Interviewer: The binder covers a helix face and a neighbouring strand-and-loop patch on a DUF5615 family PIN-like protein from Actinomycetota.

The target sequence is MRLLLDANLSPRVAESLRDAGFDAVHVSDLDLLTASDDEIFDRAAEDGLVVVTADSDFGALLTMRRTKSPSVVHLRHVAELVAEVHTDLLVANLPQIAENLNRGAIVSLSPTRLAIRDLPIG

The starting design, an 88-residue minibinder, is NLVIQGMYEGAVAAFESMKRESRENGVEISPEMEDRLGELVAEIEAAYVAASDPDADEDELALRAFLAFLEVMRLRRQYREELRRALQ

This is the structural model for those sequences.
Amino acid sequence: MRLLLDANLSPRVAESLRDAGFDAVHVSDLDLLTASDDEIFDRAAEDGLVVVTADSDFGALLTMRRTKSPSVVHLRHVAELVAEVHTDLLVANLPQIAENLNRGAIVSLSPTRLAIRDLPIG
Amino acid sequence: NLVIQGMYEGAVAAFESMKRESRENGVEISPEMEDRLGELVAEIEAAYVAASDPDADEDELALRAFLAFLEVMRLRRQYREELRRALQ
Repeated sequence: MRLLLDANLSPRVAESLRDAGFDAVHVSDLDLLTASDDEIFDRAAEDGLVVVTADSDFGALLTMRRTKSPSVVHLRHVAELVAEVHTDLLVANLPQIAENLNRGAIVSLSPTRLAIRDLPIG
Repeated sequence: NLVIQGMYEGAVAAFESMKRESRENGVEISPEMEDRLGELVAEIEAAYVAASDPDADEDELALRAFLAFLEVMRLRRQYREELRRALQ
């Protein structure tokens, strides 16, 4: 499972996830910083990446595409908090959802809730 | 309560990883840090156990577990900085 962090998360989150033993990159690492959501999704689907985002709703895009990939982790209610909180929330939850993400899922994640929807949706 | 389970398992893994790194590199976890980590893991475990009660306030328990988990991870970052400095 390789993670692609969207521009609304700091590159520090990707760095910290790598330090914790996860395979993670930021859109800036792939020259995708100014890419459209469609371009990010195309790249993630092609390369088998899981998109991680804090304040964008990729759900509409997944619904329109009706595909089984890419998987998405949507961090909810934490967008204004620091990169360490985003990292720690992901570190706590990624191991238990890894199989869902490998099969194709959209996961909504906050400090108090974890919800999983299998792809495709719509 | 999946989030509480994740935080408990993550905290245990973090503490075990720190103990392994300490043994492998000969850089001890201070007694104070080790005691604090043990207390934090116990707090998360207590929240996990309490969440099995159908009458429990799961959101409150999850938030308490999350705050404790953040402190575990802060101590881990502190130890890893100490380890990095010791190995220079």

How do they meet?

Designer: The binder's helix 3 lies along the target helix from E84 to A92 and reaches the target's loop at P111 and T112. Binder helix 1 meets target Q96 and T112 through L114. All structures and binding effects here come from computation, not measurement.

Interviewer: What does V to I at binder position 72 do to predicted binding? V72, in helix 3, has no lasting contact with the target.

Designer: Nothing notable; predicted binding holds steady, and V72 stays. Isoleucine makes no lasting contact either, which probably explains it.

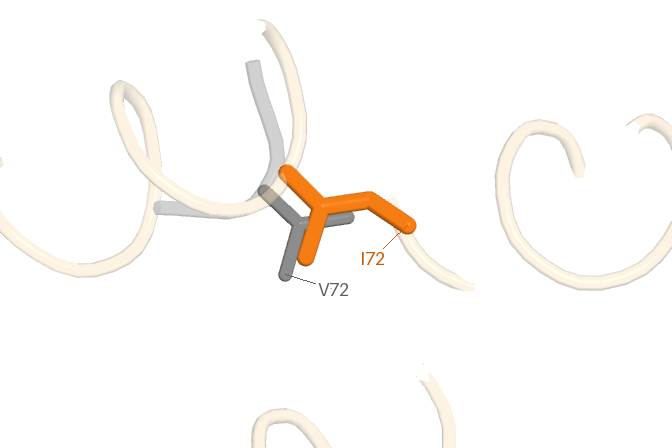
V to I at position 72, with the old side chain gray and the new one orange; target residues, blue in close-ups, are too distant to appear. Dashes in these pictures mark polar contacts in a single prediction; some don't hold up in repeat predictions, and the text doesn't count them.

Interviewer: G6, in binder helix 1, only grazes target A92 and Q96. Is the mutant with G to N at position 6 worse at binding?

Designer: No, it is predicted to be better, and becomes the best design so far. N6 hydrogen-bonds to target N93 and rests against N93 and Q96. Target Q96 also trades its hydrogen bond with the backbone of binder L2 for one with binder E9. Asparagine likely helps by reaching polar partners that glycine cannot.

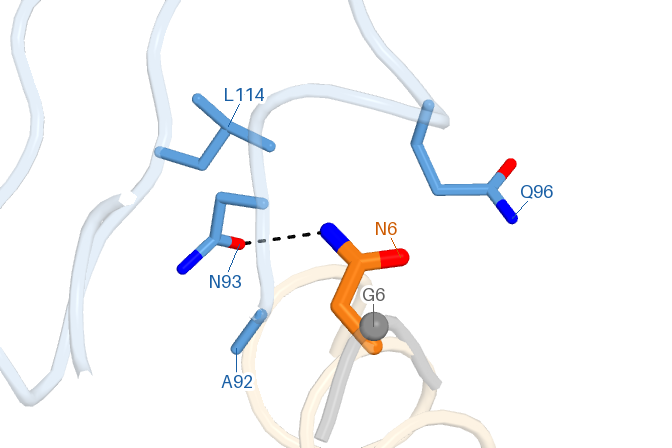
G to N at position 6, with target A92, N93, Q96 and L114.

Interviewer: Do D to S at position 59 and F to V at position 66 together sacrifice binding strength? In helix 3, D59 forms a salt bridge with target R113, and F66 nestles against target V85, L89 and P111.

Designer: Yes, a great deal of predicted strength is lost, and neither is kept. No reliable bound arrangement emerges. Valine may be too small for that hydrophobic patch, though the pair leaves the cause uncertain.

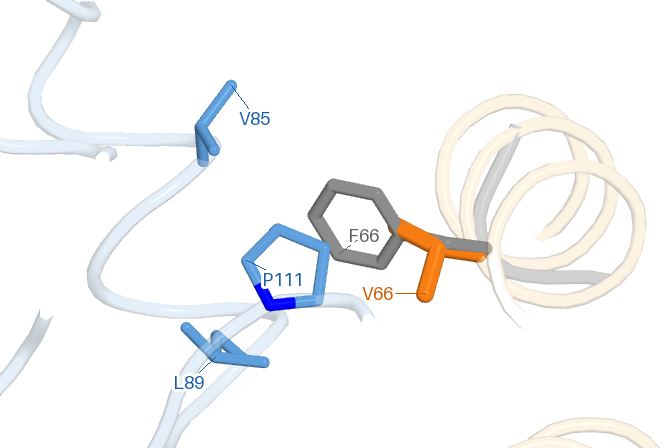
F to V at position 66, overlaid on the earlier design's pose, with target V85, L89 and P111.

Interviewer: A62, in binder helix 3, sits against target T112. Would A to V at position 62 outcompete the best design so far?

Designer: No, it is predicted to lose by a wide margin, so A62 stays. The binder cannot be placed with confidence. A branched side chain probably crowds the target's loop where a methyl group fits.

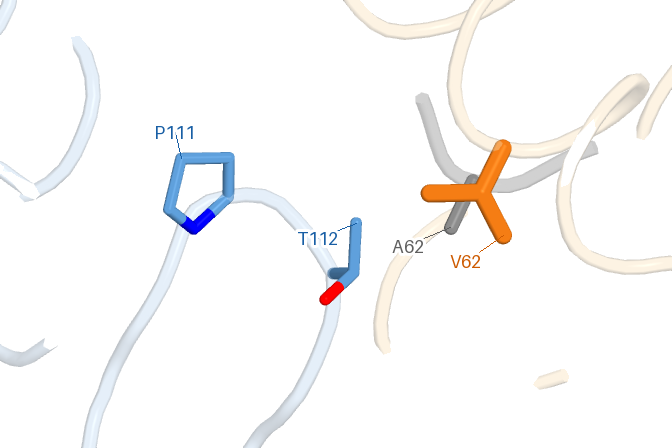
A to V at position 62, with target P111 and T112.

Interviewer: What does F to R at position 69 do? That helix 3 ring lies against target D88 and A92.

Designer: It sharply weakens predicted binding, and F69 remains. There is no dependable model of the complex. Arginine could in principle pair with the aspartate, but this spot seems to prefer a flat hydrophobic surface.

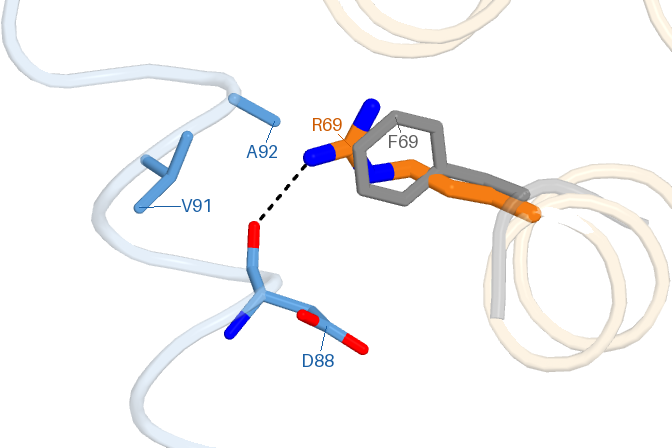
F to R at position 69, with target D88, V91 and A92.

Interviewer: Take D to H at position 59 with M to N at position 73, both in helix 3. D59 pairs with target R113, and M73 touches target D88. Is this mutant worse at binding?

Designer: No, it is predicted to be equivalent, and is not carried forward. H59 gives up the salt bridge and, along with binder L63, touches target T112. N73 still meets target D88, while binder E9 loses its hydrogen bond. The bridge looks replaceable, which points toward position 66 in the earlier double mutant.

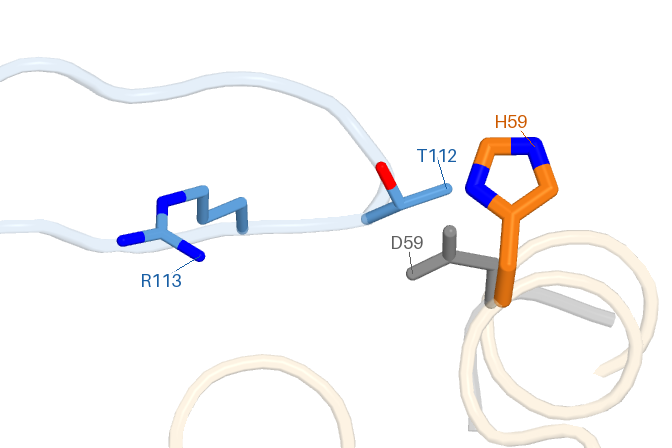
D to H at position 59, with target T112 and R113.

Interviewer: Does F to D at position 66, replacing the ring against target V85, L89 and P111, sacrifice strength?

Designer: Yes, predicted strength falls steeply, so F66 stays. The mutant finds no convincing placement. Burying a charge among hydrophobic groups is costly, and both replacements at this position fit a need for a large nonpolar side chain.

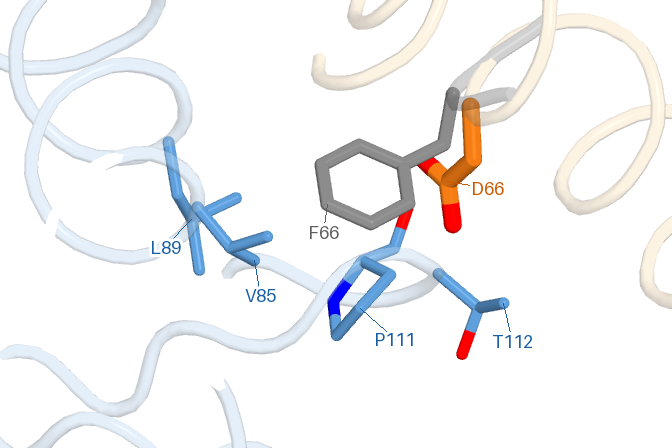
F to D at position 66, overlaid on the earlier design's pose, with target V85, L89, P111 and T112.

Interviewer: L70, in binder helix 3, contacts target V85 and D88. Would L to Y at position 70 outcompete the best design so far?

Designer: Plausibly not; they look evenly matched in the predictions, and L70 stays. Tyrosine keeps both contacts and adds target E84, while binder D59 picks up target T112. There seems to be room for a ring, but the extra contacts bring no evident benefit.

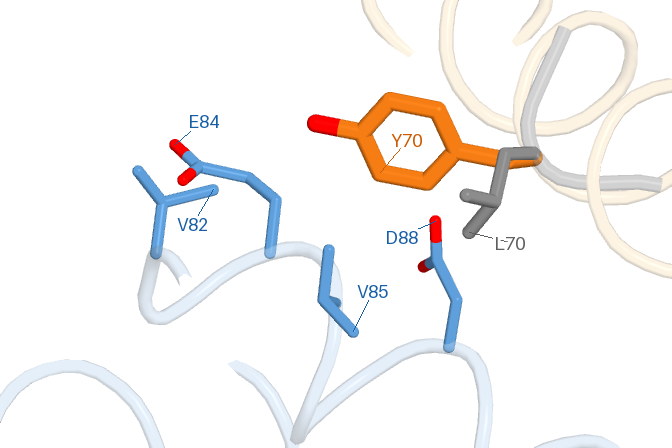
L to Y at position 70, with target V82, E84, V85 and D88.

Interviewer: What do E to R at position 58 and R to Q at position 77 do together? In helix 3, E58 has no stable target partner, while R77 forms salt bridges with target E84 and D88.

Designer: They greatly weaken predicted binding, and both are dropped. The bound position becomes uncertain. Losing the positive charge beside two target acids is the likelier cause, but neither mutation is isolated.

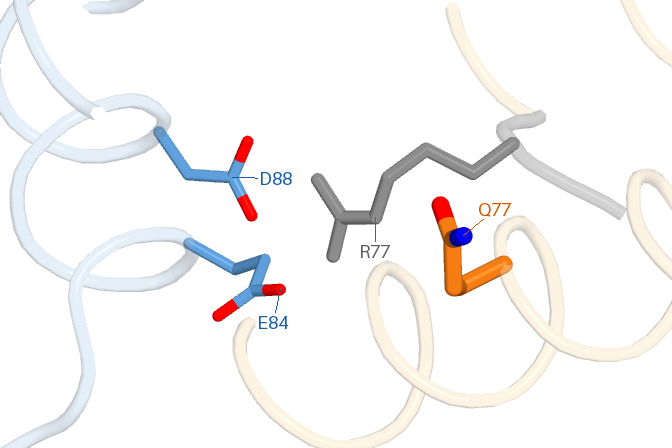
R to Q at position 77, with target E84 and D88.

Interviewer: E9, in binder helix 1, hydrogen-bonds to target Q96. Is the mutant with E to N at position 9 worse?

Designer: No, computed binding is about equal, and E9 stays. The shorter asparagine has no persistent target contact, suggesting that this hydrogen bond contributes little.

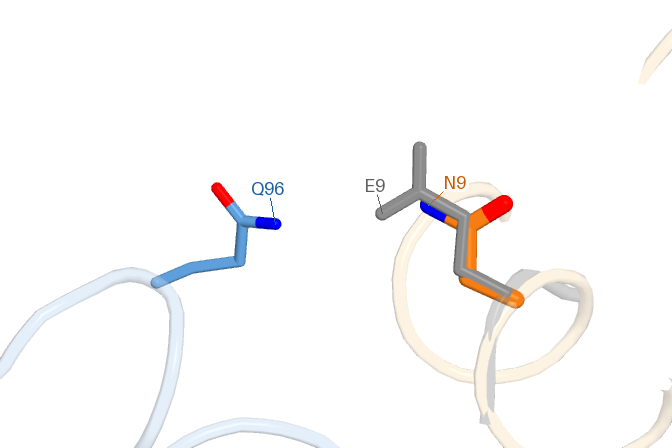
E to N at position 9, with target Q96.

Interviewer: V3, in binder helix 1, leans on target T112 and R113. Does V to N at position 3 sacrifice strength?

Designer: Yes, the predicted loss is large, and V3 is retained. N3 hydrogen-bonds to the backbone of target P111, but valine's packing is gone. Apparently that bond cannot repay the lost fit and the cost of taking an amide out of water.

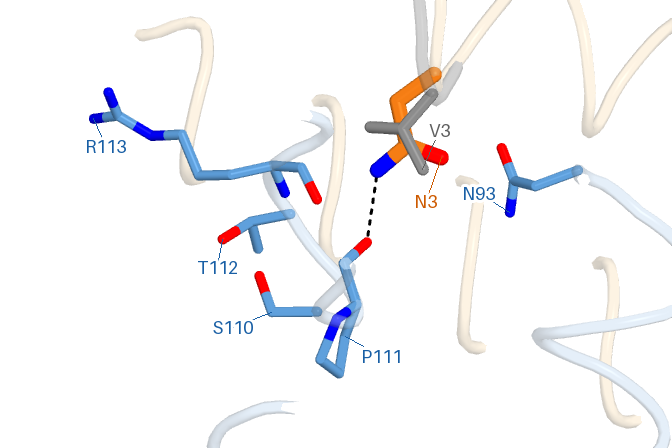
V to N at position 3, with target P111, T112 and R113.

Interviewer: Would V to P at position 3 with M to V at position 73 outcompete the best design so far? V3 contacts target T112 and R113, and M73 contacts target D88.

Designer: No, it is expected to lose heavily, so neither is adopted. No trustworthy complex emerges. Proline may distort the start of helix 1, and valine suits helices less than methionine does; either could contribute.

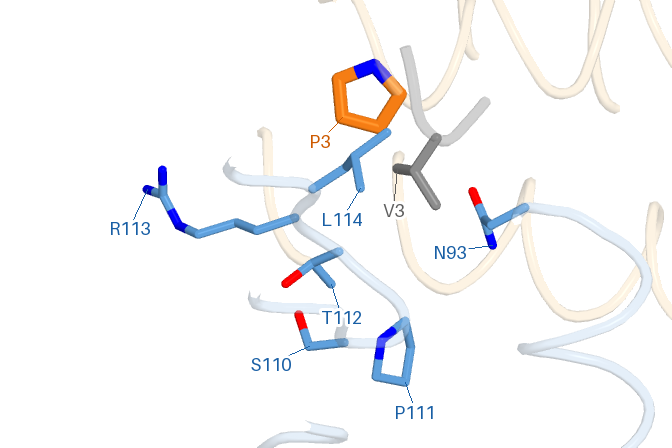
V to P at position 3, with target N93 and S110 through L114.

Interviewer: What do M to Y at position 7 and S to G at position 52 do? M7, in helix 1, brushes target A92 and P111, while S52, in helix 2, has no regular target contact.

Designer: They strengthen predicted binding, and both join N6 in the best design so far. Y7 settles against target L89 and A92 and hydrogen-bonds to the backbone of target P111. G52 remains off the interface. Tyrosine, offering both a ring and a hydroxyl, is the likelier contributor, though it is never tested alone.

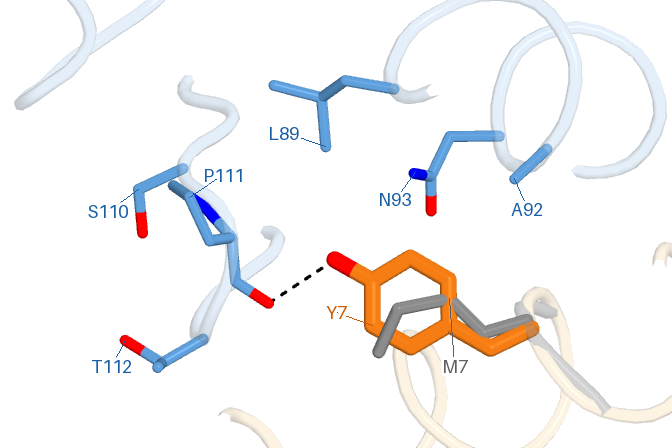
M to Y at position 7, with target L89, A92, N93 and P111.

Interviewer: Is the mutant with L to M at position 63 and R to E at position 80 worse? In helix 3, L63 just skims target T112, and R80 has no settled target partner.

Designer: No, modelled binding is equivalent, and neither is kept. M63 rests on target T112, and E80 makes no lasting contact. A little more packing here seems to matter little.

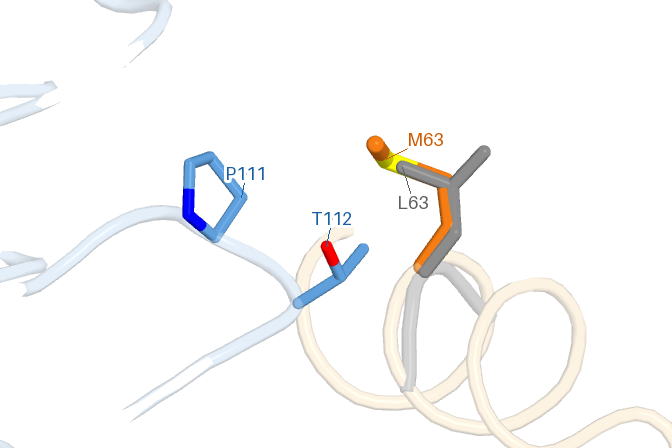
L to M at position 63, with target P111 and T112.

Interviewer: Do V to L at position 3 and R to Y at position 77 sacrifice strength? V3 meets target T112 and R113, and R77 bridges target E84 and D88.

Designer: Yes, predicted strength drops a long way, so both are discarded. L3 keeps valine's contacts and adds target L114, but Y77 no longer engages the target. The missing salt bridges are the probable cause, although leucine's bulk could also hurt.

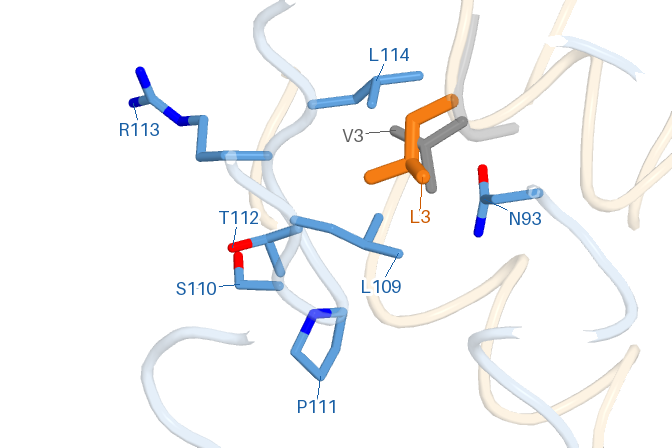
V to L at position 3, with target T112, R113 and L114.

Interviewer: Would A to V at position 13 with E to L at position 21 outcompete the best design so far? Neither helix 1 residue consistently touches the target.

Designer: Plausibly not; the predictions put them level, and neither mutation is kept. V13 and L21 also stay off the interface, presumably leaving their added hydrophobic surface without a target partner.

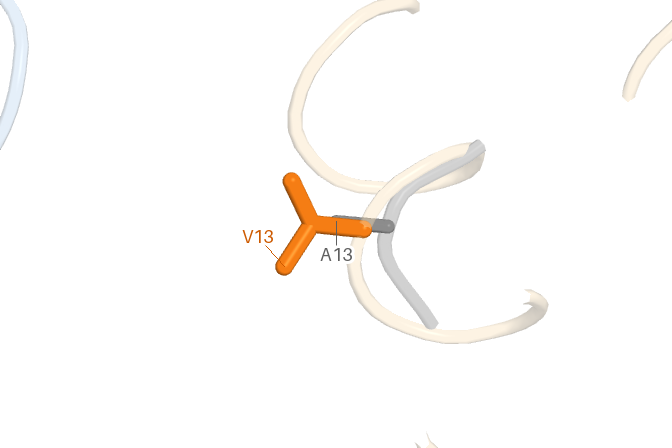
A to V at position 13, with no target residue near enough to be drawn.

Interviewer: Which design is best overall?

Designer: The one with G to N at position 6, M to Y at position 7 and S to G at position 52. It is predicted to bind far better than the start, with a confidently modelled interface.

Its sequence is NLVIQNYYEGAVAAFESMKRESRENGVEISPEMEDRLGELVAEIEAAYVAAGDPDADEDELALRAFLAFLEVMRLRRQYREELRRALQ

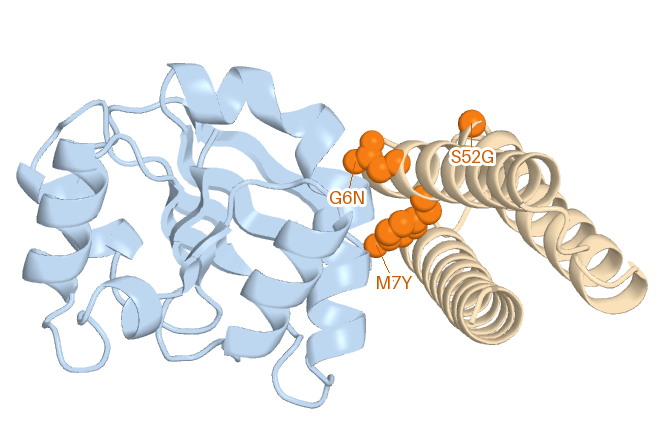
The whole final complex, with the target pale blue, the binder pale orange and side chains that differ from the start as orange spheres.

Interviewer: What does this target want from a binder?

Designer: The predictions favor an aromatic core, with binder F66 on target V85, L89 and P111, and binder F69 on target D88 and A92. Against the target's T112 loop, they favor a small residue at binder position 62 and a compact hydrophobic valine at 3. They also favor asparagine at 6, bonding to target N93. On evidence from paired mutations only, they favor tyrosine at 7, reaching the target's P111 backbone, and arginine at 77, facing target E84 and D88.

They argue against charge at binder positions 66 and 69, added bulk at 62, a polar amide at 3 and, probably, removing the positive charge at 77. Binder positions 9, 59, 63 and 70 accept some change, as does 73 with asparagine, but extra contacts alone do not guarantee better predicted binding.